The target was large ribosomal subunit protein uL13, from the Terrabacteria group: MKTYVAKPREITREWFVVDAAGKPIGRVATRVAAILRGKHKPIFTPNIDTGDHVIIVNAEKVVLTGNKAEEPIYRHSGYPGGLKTTTRGRILETQPAKLMERAVRGMLPHNKLGAQMIQKLKVYAGPDHPHAAQMPKPLEIEA

The starting binder was a nanobody of 113 residues: DVQLVESGGGLVQPGGSLRLSCAASESSFYYWMTAWYRQGPGEQRELVAVIYRSGKVKYADSVKGRFTISRDNAKNMVYLLMSNLRPEDTAVYYCNRVFLGPWGQGTQVTVSS

This is the structural model for those sequences.
């Protein structure tokens, strides 16, 4: 029988699923990052990963609010002042899961603990994911 | 209200067959992955079968070769054909879109001699 005094290894992790369709990317990322960090749990401790697993589906349908879709992103092979650069909107069209994952990663600690937290995130462009056996709970995002 | 409704359960003898149905009131199933789950007496709910948007299917090891999940997009229905039923298949069966909604009432399947 394990004692209750020291239980980092006994942290119970749940699975959540988020439908990103029609939601602002920042709202999704903020909520998901909080769950990955475990901030929703009464046992939250800043130096221990108490977080849960999160699945994001429909990342291809996430909304870029304000001017984010039009903001330039300089490609390494481009040259300044001479050619068009890519945008977040174009990255959303081609690599939506990567764009969403990057948004979440930017809201996690940039250290070993944050690297552990991001491993609990699974992002999918469309509505399908391979985690049905985990019976993930729906996580609502306020628009 | 948008809900998934399970039906087709009943009492059947070992070795028998049943076809369960999952109806959606509003949305077409061809856009979403759908799964069947079951919960036996005193047990946790477990995955039985999944049908992906593409039509690809997967099964739990305990039912592989005996159960078939399928979809009829014209009728907006997902089915679970259960064959060669055993007493251990006795459970309440639920369908769900994997990332949506509360659980329905389910449909009881009872396999006994």
């Amino acid at each position: 029988m394990k004692t209750y005094v020291a239980k980092p290894r006994e942290i119970t992790r749940e699975w959540f699923v988020v439908d990103a369709a029609g939601k602002p990317i920042g709202r999704v990322a903020t909520r998901v990052a909080a769950i990955l960090r475990g901030k929703h749990k009464p046992i939250f401790t800043p130096n221990i990963d108490t977080g849960d697993h999160v699945i994001i589906v429909n990342a291809e349908k996430v909304v870029l609010t304000g001017n984010k879709a039009e903001e330039p992103i300089y490609r390494h092979s481009g040259y300044p002042g001479g050619l068009k650069t890519t945008t977040r909107g174009r990255i959303l069209e081609t690599q939506p899961a990567k764009l969403m994952e990057r948004a979440v990663r930017g809201m996690l600690p940039h250290n070993k603990l944050g690297a552990q937290m991001i491993q609990k995130l699974k992002v999918y462009a469309g509505p399908d994911h391979p985690h049905a056996a985990q019976m993930p709970k729906p996580l609502e995002i306020e628009a | 209200d948008v809900q998934l409704v399970e039906s087709g359960g009943g009492l059947v003898q070992p070795g028998g067959s049943l076809r369960l149905s999952c109806a959606a009131s509003e949305s077409s199933f061809y856009y979403w992955m759908t799964a069947w789950y079951r919960q036996g007496p005193g047990e946790q709910r477990e995955l039985v079968a999944v049908i992906y948007r593409s039509g690809k299917v997967k099964y739990a090891d305990s039912v592989k070769g005996r159960f078939t999940i399928s979809r009829d997009n014209a009728k907006n229905m997902v089915y679970l054909l259960m064959s060669n039923l055993r007493p251990e298949d006795t459970a309440v069966y639920y369908c769900n879109r994997v990332f949506l909604g509360p659980w329905g009432q389910g449909t009881q399947v009872t396999v006994s001699s």

Let's get our bearings. The site combined a strand patch on the target, around Val17, Asp19 and Val57, with a stretch of loops and helix from Pro127 to Pro138. The binder's Phe99, in CDR3, rested on the strands. Its Trp32 and Met33 in CDR1, Tyr52 and Arg53 in CDR2, and Val98 in CDR3 gathered around the target's Pro127, Asp128 and His129. Framework residues covered the target's Ala132, Ala133 and Met135.

Every structure and every change in binding I'll describe came from a computational model, with nothing measured.

## Round 1: Y52N

We began with Y52N, and predicted affinity fell sharply. The binder's Tyr52 had lain against the target's Asp128, and with asparagine there the nanobody could not be placed reliably. A short polar amide probably could not replace the ring's broad packing surface. The starting design stayed.

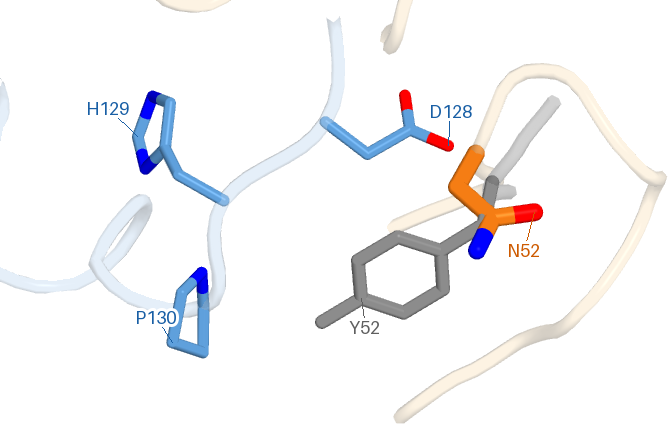
Y52N, with the old side chain in gray, the new one in orange, and target residues Asp128, His129 and Pro130 in blue. In every panel, a dashed line is a polar contact in that particular model; the text follows the consensus of the predictions, so the two can differ.

## Round 2: Y31I

Y31I was predicted to be harmless, with no gain either. Neither tyrosine nor isoleucine kept a lasting hold on the target from this CDR1 position, which may explain the indifference. The swap was not kept.

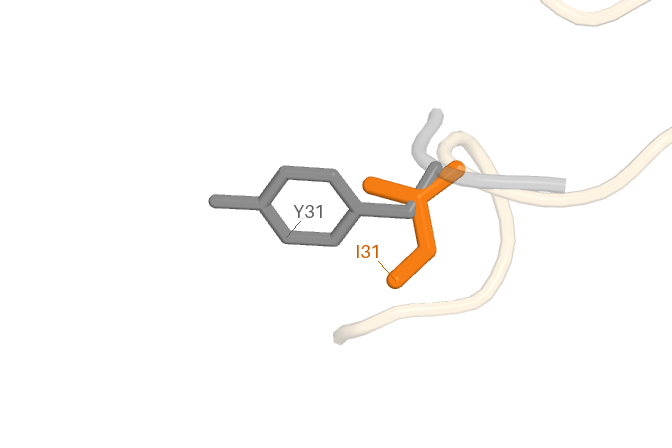
Y31I, with no target residue near enough to draw.

## Round 3: Y31T+Y52E+V98F

With Y31T+Y52E+V98F, predicted binding was much weaker. No dependable complex emerged, so we can only reason from the old contacts. The binder's Glu52 might have been repelled by the target's Asp128, and its bulky Phe98 might have crowded the target's His129. We can't divide the blame, and all three swaps were dropped.

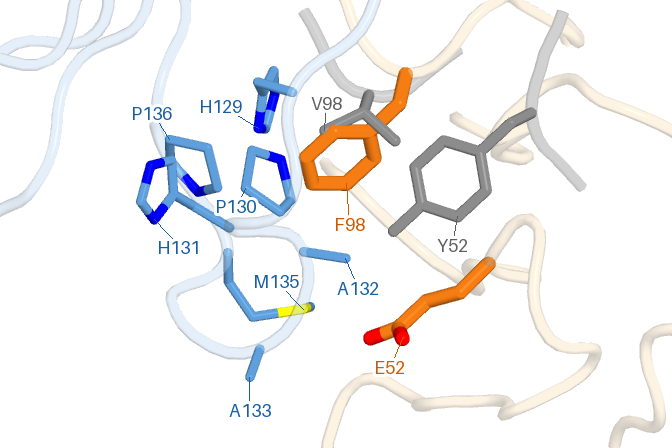
V98F and Y52E, with target residues including His129, Pro130, Ala132 and Met135.

## Round 4: Y52H

The predicted effect of Y52H was strongly negative. Where the binder's tyrosine had leaned on the target's Asp128, histidine left the whole docking uncertain. Having a ring was evidently not enough, perhaps because this one is smaller and more polar. Tyr52 remained.

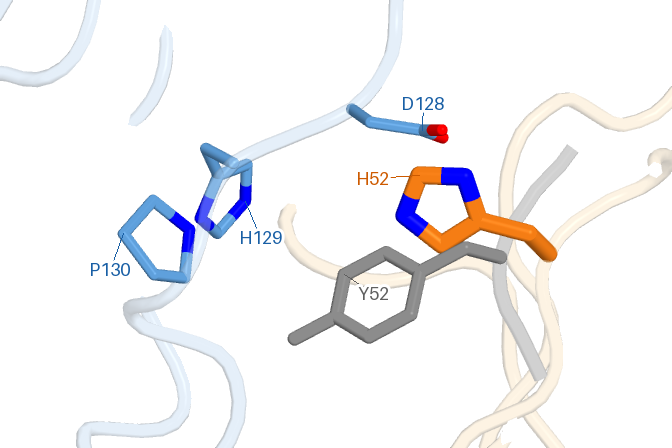
Y52H laid onto the earlier design's pose, beside target residues Asp128, His129 and Pro130.

## Round 5: R53S

Next came R53S, and predicted affinity rose. The binder's Arg53 had rested against the target's Pro127 while its backbone hydrogen-bonded to the target's Asp128. Serine gave up the proline contact, kept the backbone bond and added a side-chain hydrogen bond to Asp128.

You might expect arginine to suit a nearby aspartate, but it had formed no salt bridge there. The short hydroxyl seems to have been better placed. This became the best design so far.

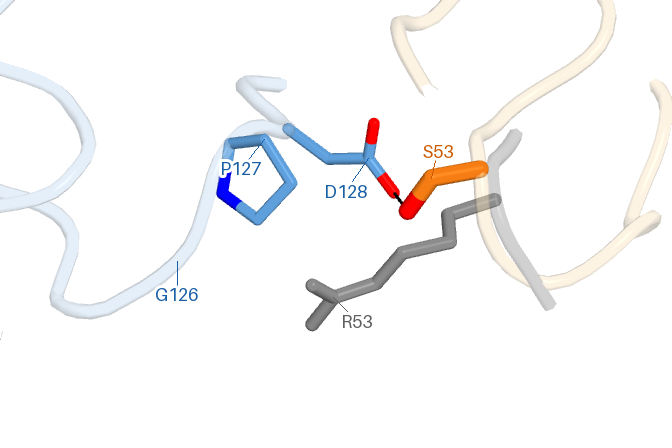
R53S beside target residues Gly126, Pro127 and Asp128.

## Round 6: S53I+F99Y+L100M

S53I+F99Y+L100M was expected to hurt. The binder's Ile53 pressed against the target's Pro127 and Asp128 and kept the backbone bond, but had no hydroxyl to offer. Its Tyr99 held the target's Val17 and Val57 and lost Asp19, while Met100, like the leucine before it, only grazed the target's Pro138. Either loss at an aspartate could have mattered, and the set was discarded.

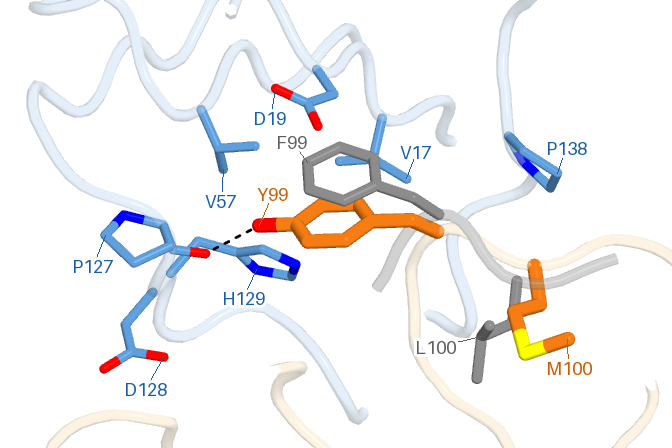
F99Y and L100M, with target residues including Val17, Asp19, Val57 and Pro138.

## Round 7: M33W

M33W was predicted to be very harmful. The binder's flexible Met33 had fitted against the target's Asp128 and His129, whereas tryptophan gave no convincing bound arrangement. Its rigid double ring was plausibly too large for the space, and it was not kept.

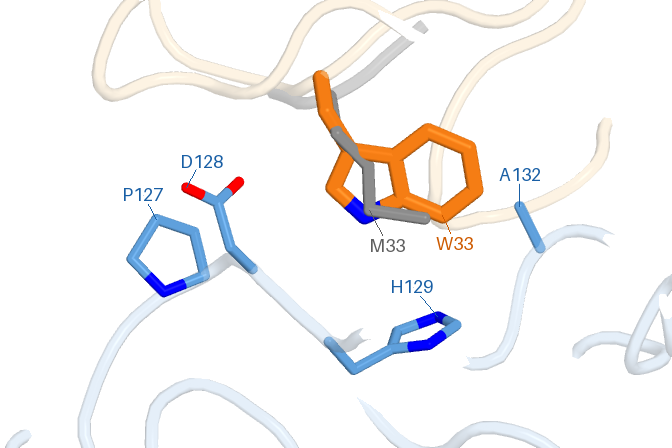
M33W beside target residues Pro127, Asp128, His129 and Ala132.

## Round 8: M33Q

At the same position, M33Q made predicted binding stronger. Glutamine still lay against the target's Asp128, and it traded methionine's packing against His129 for a hydrogen bond to that residue's backbone. It has roughly methionine's reach but ends in an amide, so it probably filled the same space while satisfying a polar group. M33Q joined R53S in the best design so far.

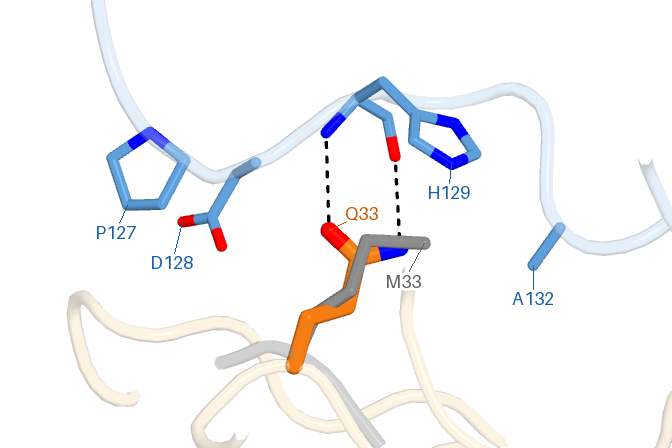
M33Q beside target residues Pro127, Asp128, His129 and Ala132.

## Round 9: S53A+S54T+V98T

Predicted affinity fell steeply with S53A+S54T+V98T. The binder's Ala53 lost the side-chain hydrogen bond to the target's Asp128, and position 54 still only brushed that aspartate. Thr98, replacing a valine by now in light contact, hydrogen-bonded to the target's His129 and touched Ala132. Meanwhile the binder's Leu100 came away from the target's Met135 and Pro136. The losses apparently outweighed the new bond, though no single swap can be blamed. None was carried forward.

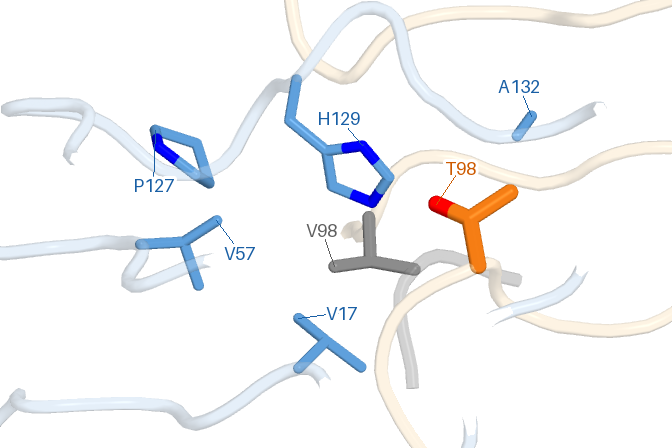
V98T among target residues Val17, Val57, Pro127, His129 and Ala132.

## Round 10: F99L

F99L left predicted affinity about where it was. The binder's Phe99 had covered the target's Val17, Val18, Asp19 and Val57, and leucine reached only Val17 and Asp19. A smaller hydrophobic side chain thus seemed sufficient on these strands, but with nothing gained, phenylalanine stayed.

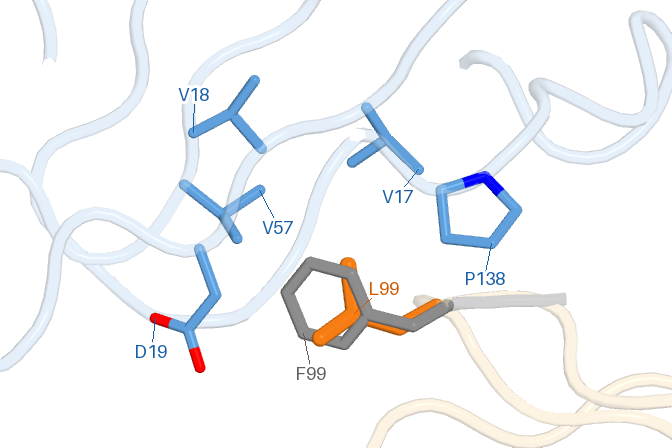
F99L with target residues Val17, Val18, Asp19, Val57 and Pro138.

## Round 11: F29S

For F29S, the predicted effect was neutral. Going from a large oily ring to a small hydroxyl is a big chemical change, but this CDR1 position had no persistent contact with the target in either form. The binder kept Phe29.

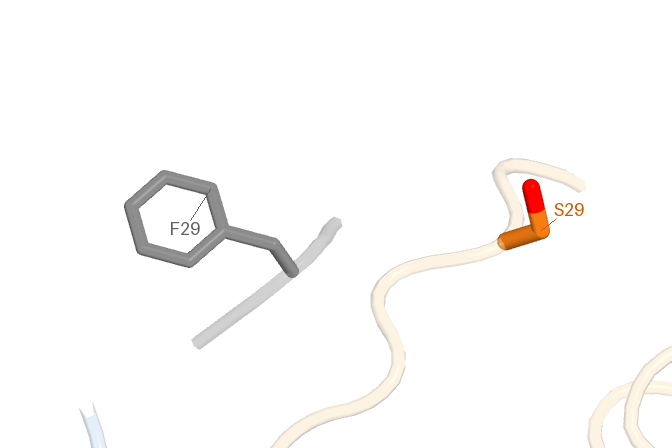
F29S, with the old binder laid onto the new pose and no target residue near enough to draw.

## Round 12: Y52V

Y52V gave weaker predicted binding and was set aside. Valine still packed against the target's Asp128, and the penalty was milder than with asparagine or histidine. Taken together, these swaps suggest that the binder needed nonpolar surface here, and that tyrosine supplied more of it than valine could.

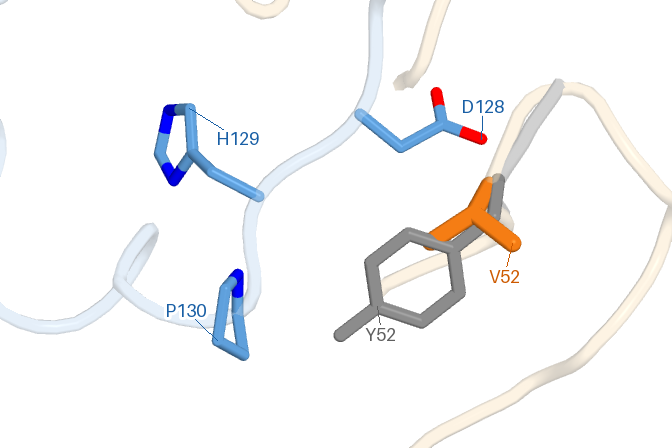
Y52V beside target residues Asp128, His129 and Pro130.

## Round 13: Y31I+V98Q+G101E

The predicted effect of Y31I+V98Q+G101E was positive. Where the binder's Val98 had only skimmed the surface, the longer Gln98 lay against the target's Val17 and hydrogen-bonded to His129, linking strand and loop. Glu101 reached the target's Pro138, which glycine had not. Elsewhere, the binder's Trp32 gained packing against the target's Asp19 and Pro127, as did its Gln33 against His129, while its Leu100 let go of the target's Met135 and Pro136.

Ile31 still made no lasting contact and had been neutral alone. The CDR3 swaps were therefore the likelier contributors, though we can't separate them. All three entered the best design so far.

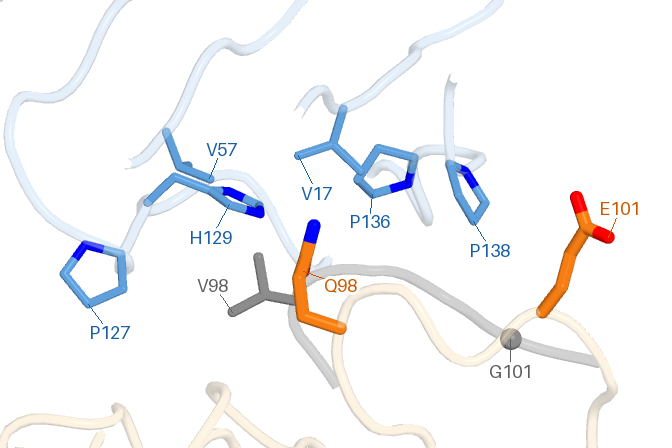
V98Q and G101E, with target residues including Val17, His129 and Pro138.

## Round 14: Y30K+S54D+F99Y

Y30K+S54D+F99Y was predicted to be harmful. The binder's Tyr30 had hydrogen-bonded to the target's Asn58 and rested on Pro127, and lysine did neither. Its Ser54 had made a backbone hydrogen bond to the target's Asp128, whereas Asp54 brought a negative charge close to that acid. Tyr99 gained a hydrogen bond to the target's Asn58 but lost Val18 and Pro138, and neighboring contacts shifted too. Repulsion and lost packing were both plausible causes, and the swaps were dropped.

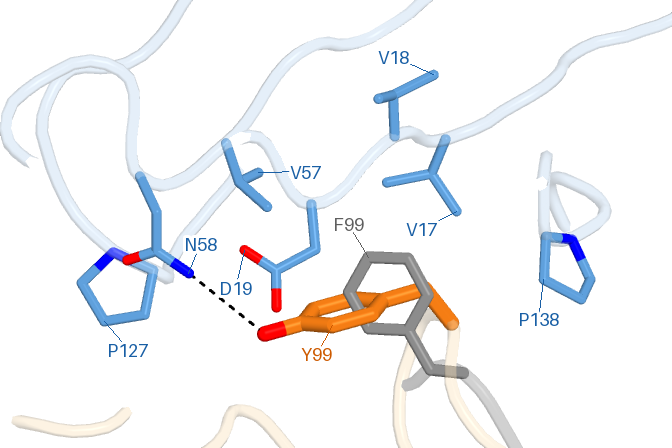
F99Y, with target residues including Val17, Asp19, Val57 and Asn58.

## Round 15: W32S+Q98S+F99Y

With W32S+Q98S+F99Y, predicted affinity fell. The binder's Trp32 had spanned the target's Asp19, Val57 and Pro127, and serine held none of them. Ser98 lost the hydrogen bond to the target's His129, and Tyr99 retained only the target's Val17. The binder's Ser54 also lost its backbone bond.

The two new serines were probably too short, and the set was not kept. Notice that F99Y appeared in three unfavorable combinations but never alone, so its own effect remained unknown.

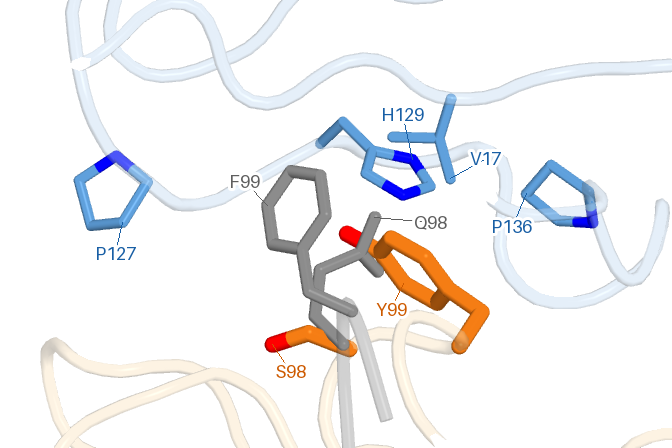
F99Y and Q98S, with the old binder laid onto the new pose, near target residues Val17, Pro127, His129 and Pro136.

## Round 16: W32R+Y52T+Q98N

W32R+Y52T+Q98N was expected to hurt badly. The binder's Arg32 hardly reached the target's Asp19, despite the opposite charge, and its Thr52 only grazed the target's Asp128. Asn98 kept the hydrogen bond to the target's His129 but lost Val17. The binder's Gln33, Ser54 and Phe99 shed contacts as well. Removing two aromatic side chains at once may have loosened much of the interface, and the best design so far stood.

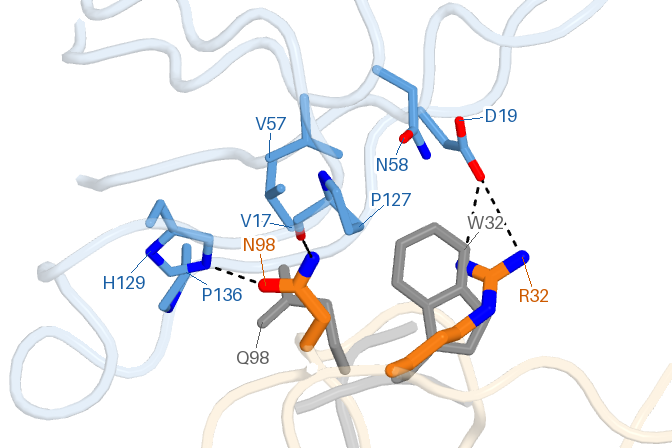
Q98N and W32R, with target residues including Val17, Asp19, Pro127 and His129.

## Round 17: Q33R

Predicted binding was far weaker with Q33R. The binder's Gln33 had nestled against the target's His129 and bonded to its backbone, while arginine left no trustworthy placement to inspect. The longer, charged side chain probably did not fit, and it was rejected.

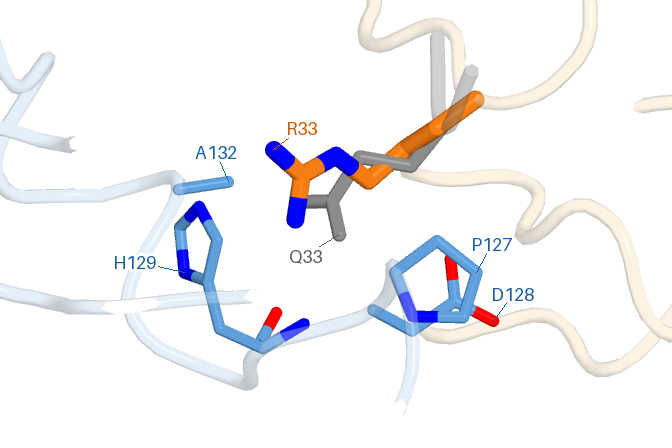
Q33R laid onto the earlier design's pose, beside target residues Pro127, Asp128, His129 and Ala132.

## Round 18: Q33N

Q33N had a large negative predicted effect, and the bound arrangement was again uncertain. Asparagine carries the same amide on a chain one carbon shorter, so it may have fallen short of the target's His129. With methionine tolerated and both tryptophan and arginine disfavored, the position seemed to select for size and reach. Gln33 stayed.

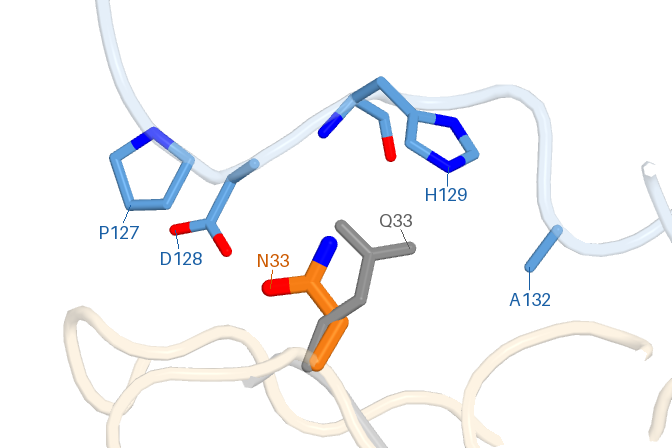
Q33N laid onto the earlier design's pose, beside target residues Pro127, Asp128, His129 and Ala132.

## What the predictions favored

The best design overall came from round 13 and carried Y31I+M33Q+R53S+V98Q+G101E: DVQLVESGGGLVQPGGSLRLSCAASESSFYIWQTAWYRQGPGEQRELVAVIYSSGKVKYADSVKGRFTISRDNAKNMVYLLMSNLRPEDTAVYYCNRQFLEPWGQGTQVTVSS

Its predicted binding was far stronger than the starting design's, and its interface was modelled with confidence.

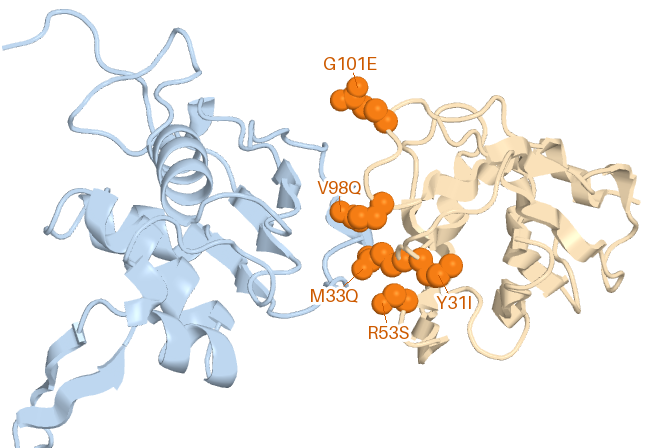
The whole final complex, with the target in pale blue, the binder in pale orange, and the side chains that differ from the start as orange spheres.

So what did this target want? Around its Asp128 and His129, the predictions favored uncharged hydrogen-bonding side chains of suitable length: serine at binder position 53, glutamine at 33 and, less certainly, glutamine at 98. They also favored the broad ring of the binder's Tyr52 beside that aspartate, where every replacement tried was predicted to hurt, alone or in combination.

Over the target's strands they favored a hydrophobic residue at binder position 99, with phenylalanine and leucine about equal. The binder's Tyr30 and Trp32 covered the target's Pro127, and its Glu101 met Pro138, although these were only varied in company. Framework residues Tyr37, Arg45, Leu47 and Trp103 held the target's Ala132, Ala133 and Met135 and were never tested. Binder positions 29 and 31 looked more forgiving.

The predictions argued against a bulkier or shorter side chain at binder position 33 and a smaller polar one at 52. More tentatively, they argued against placing acids near the target's Asp128, or stripping the aromatic rings from binder positions 30 and 32.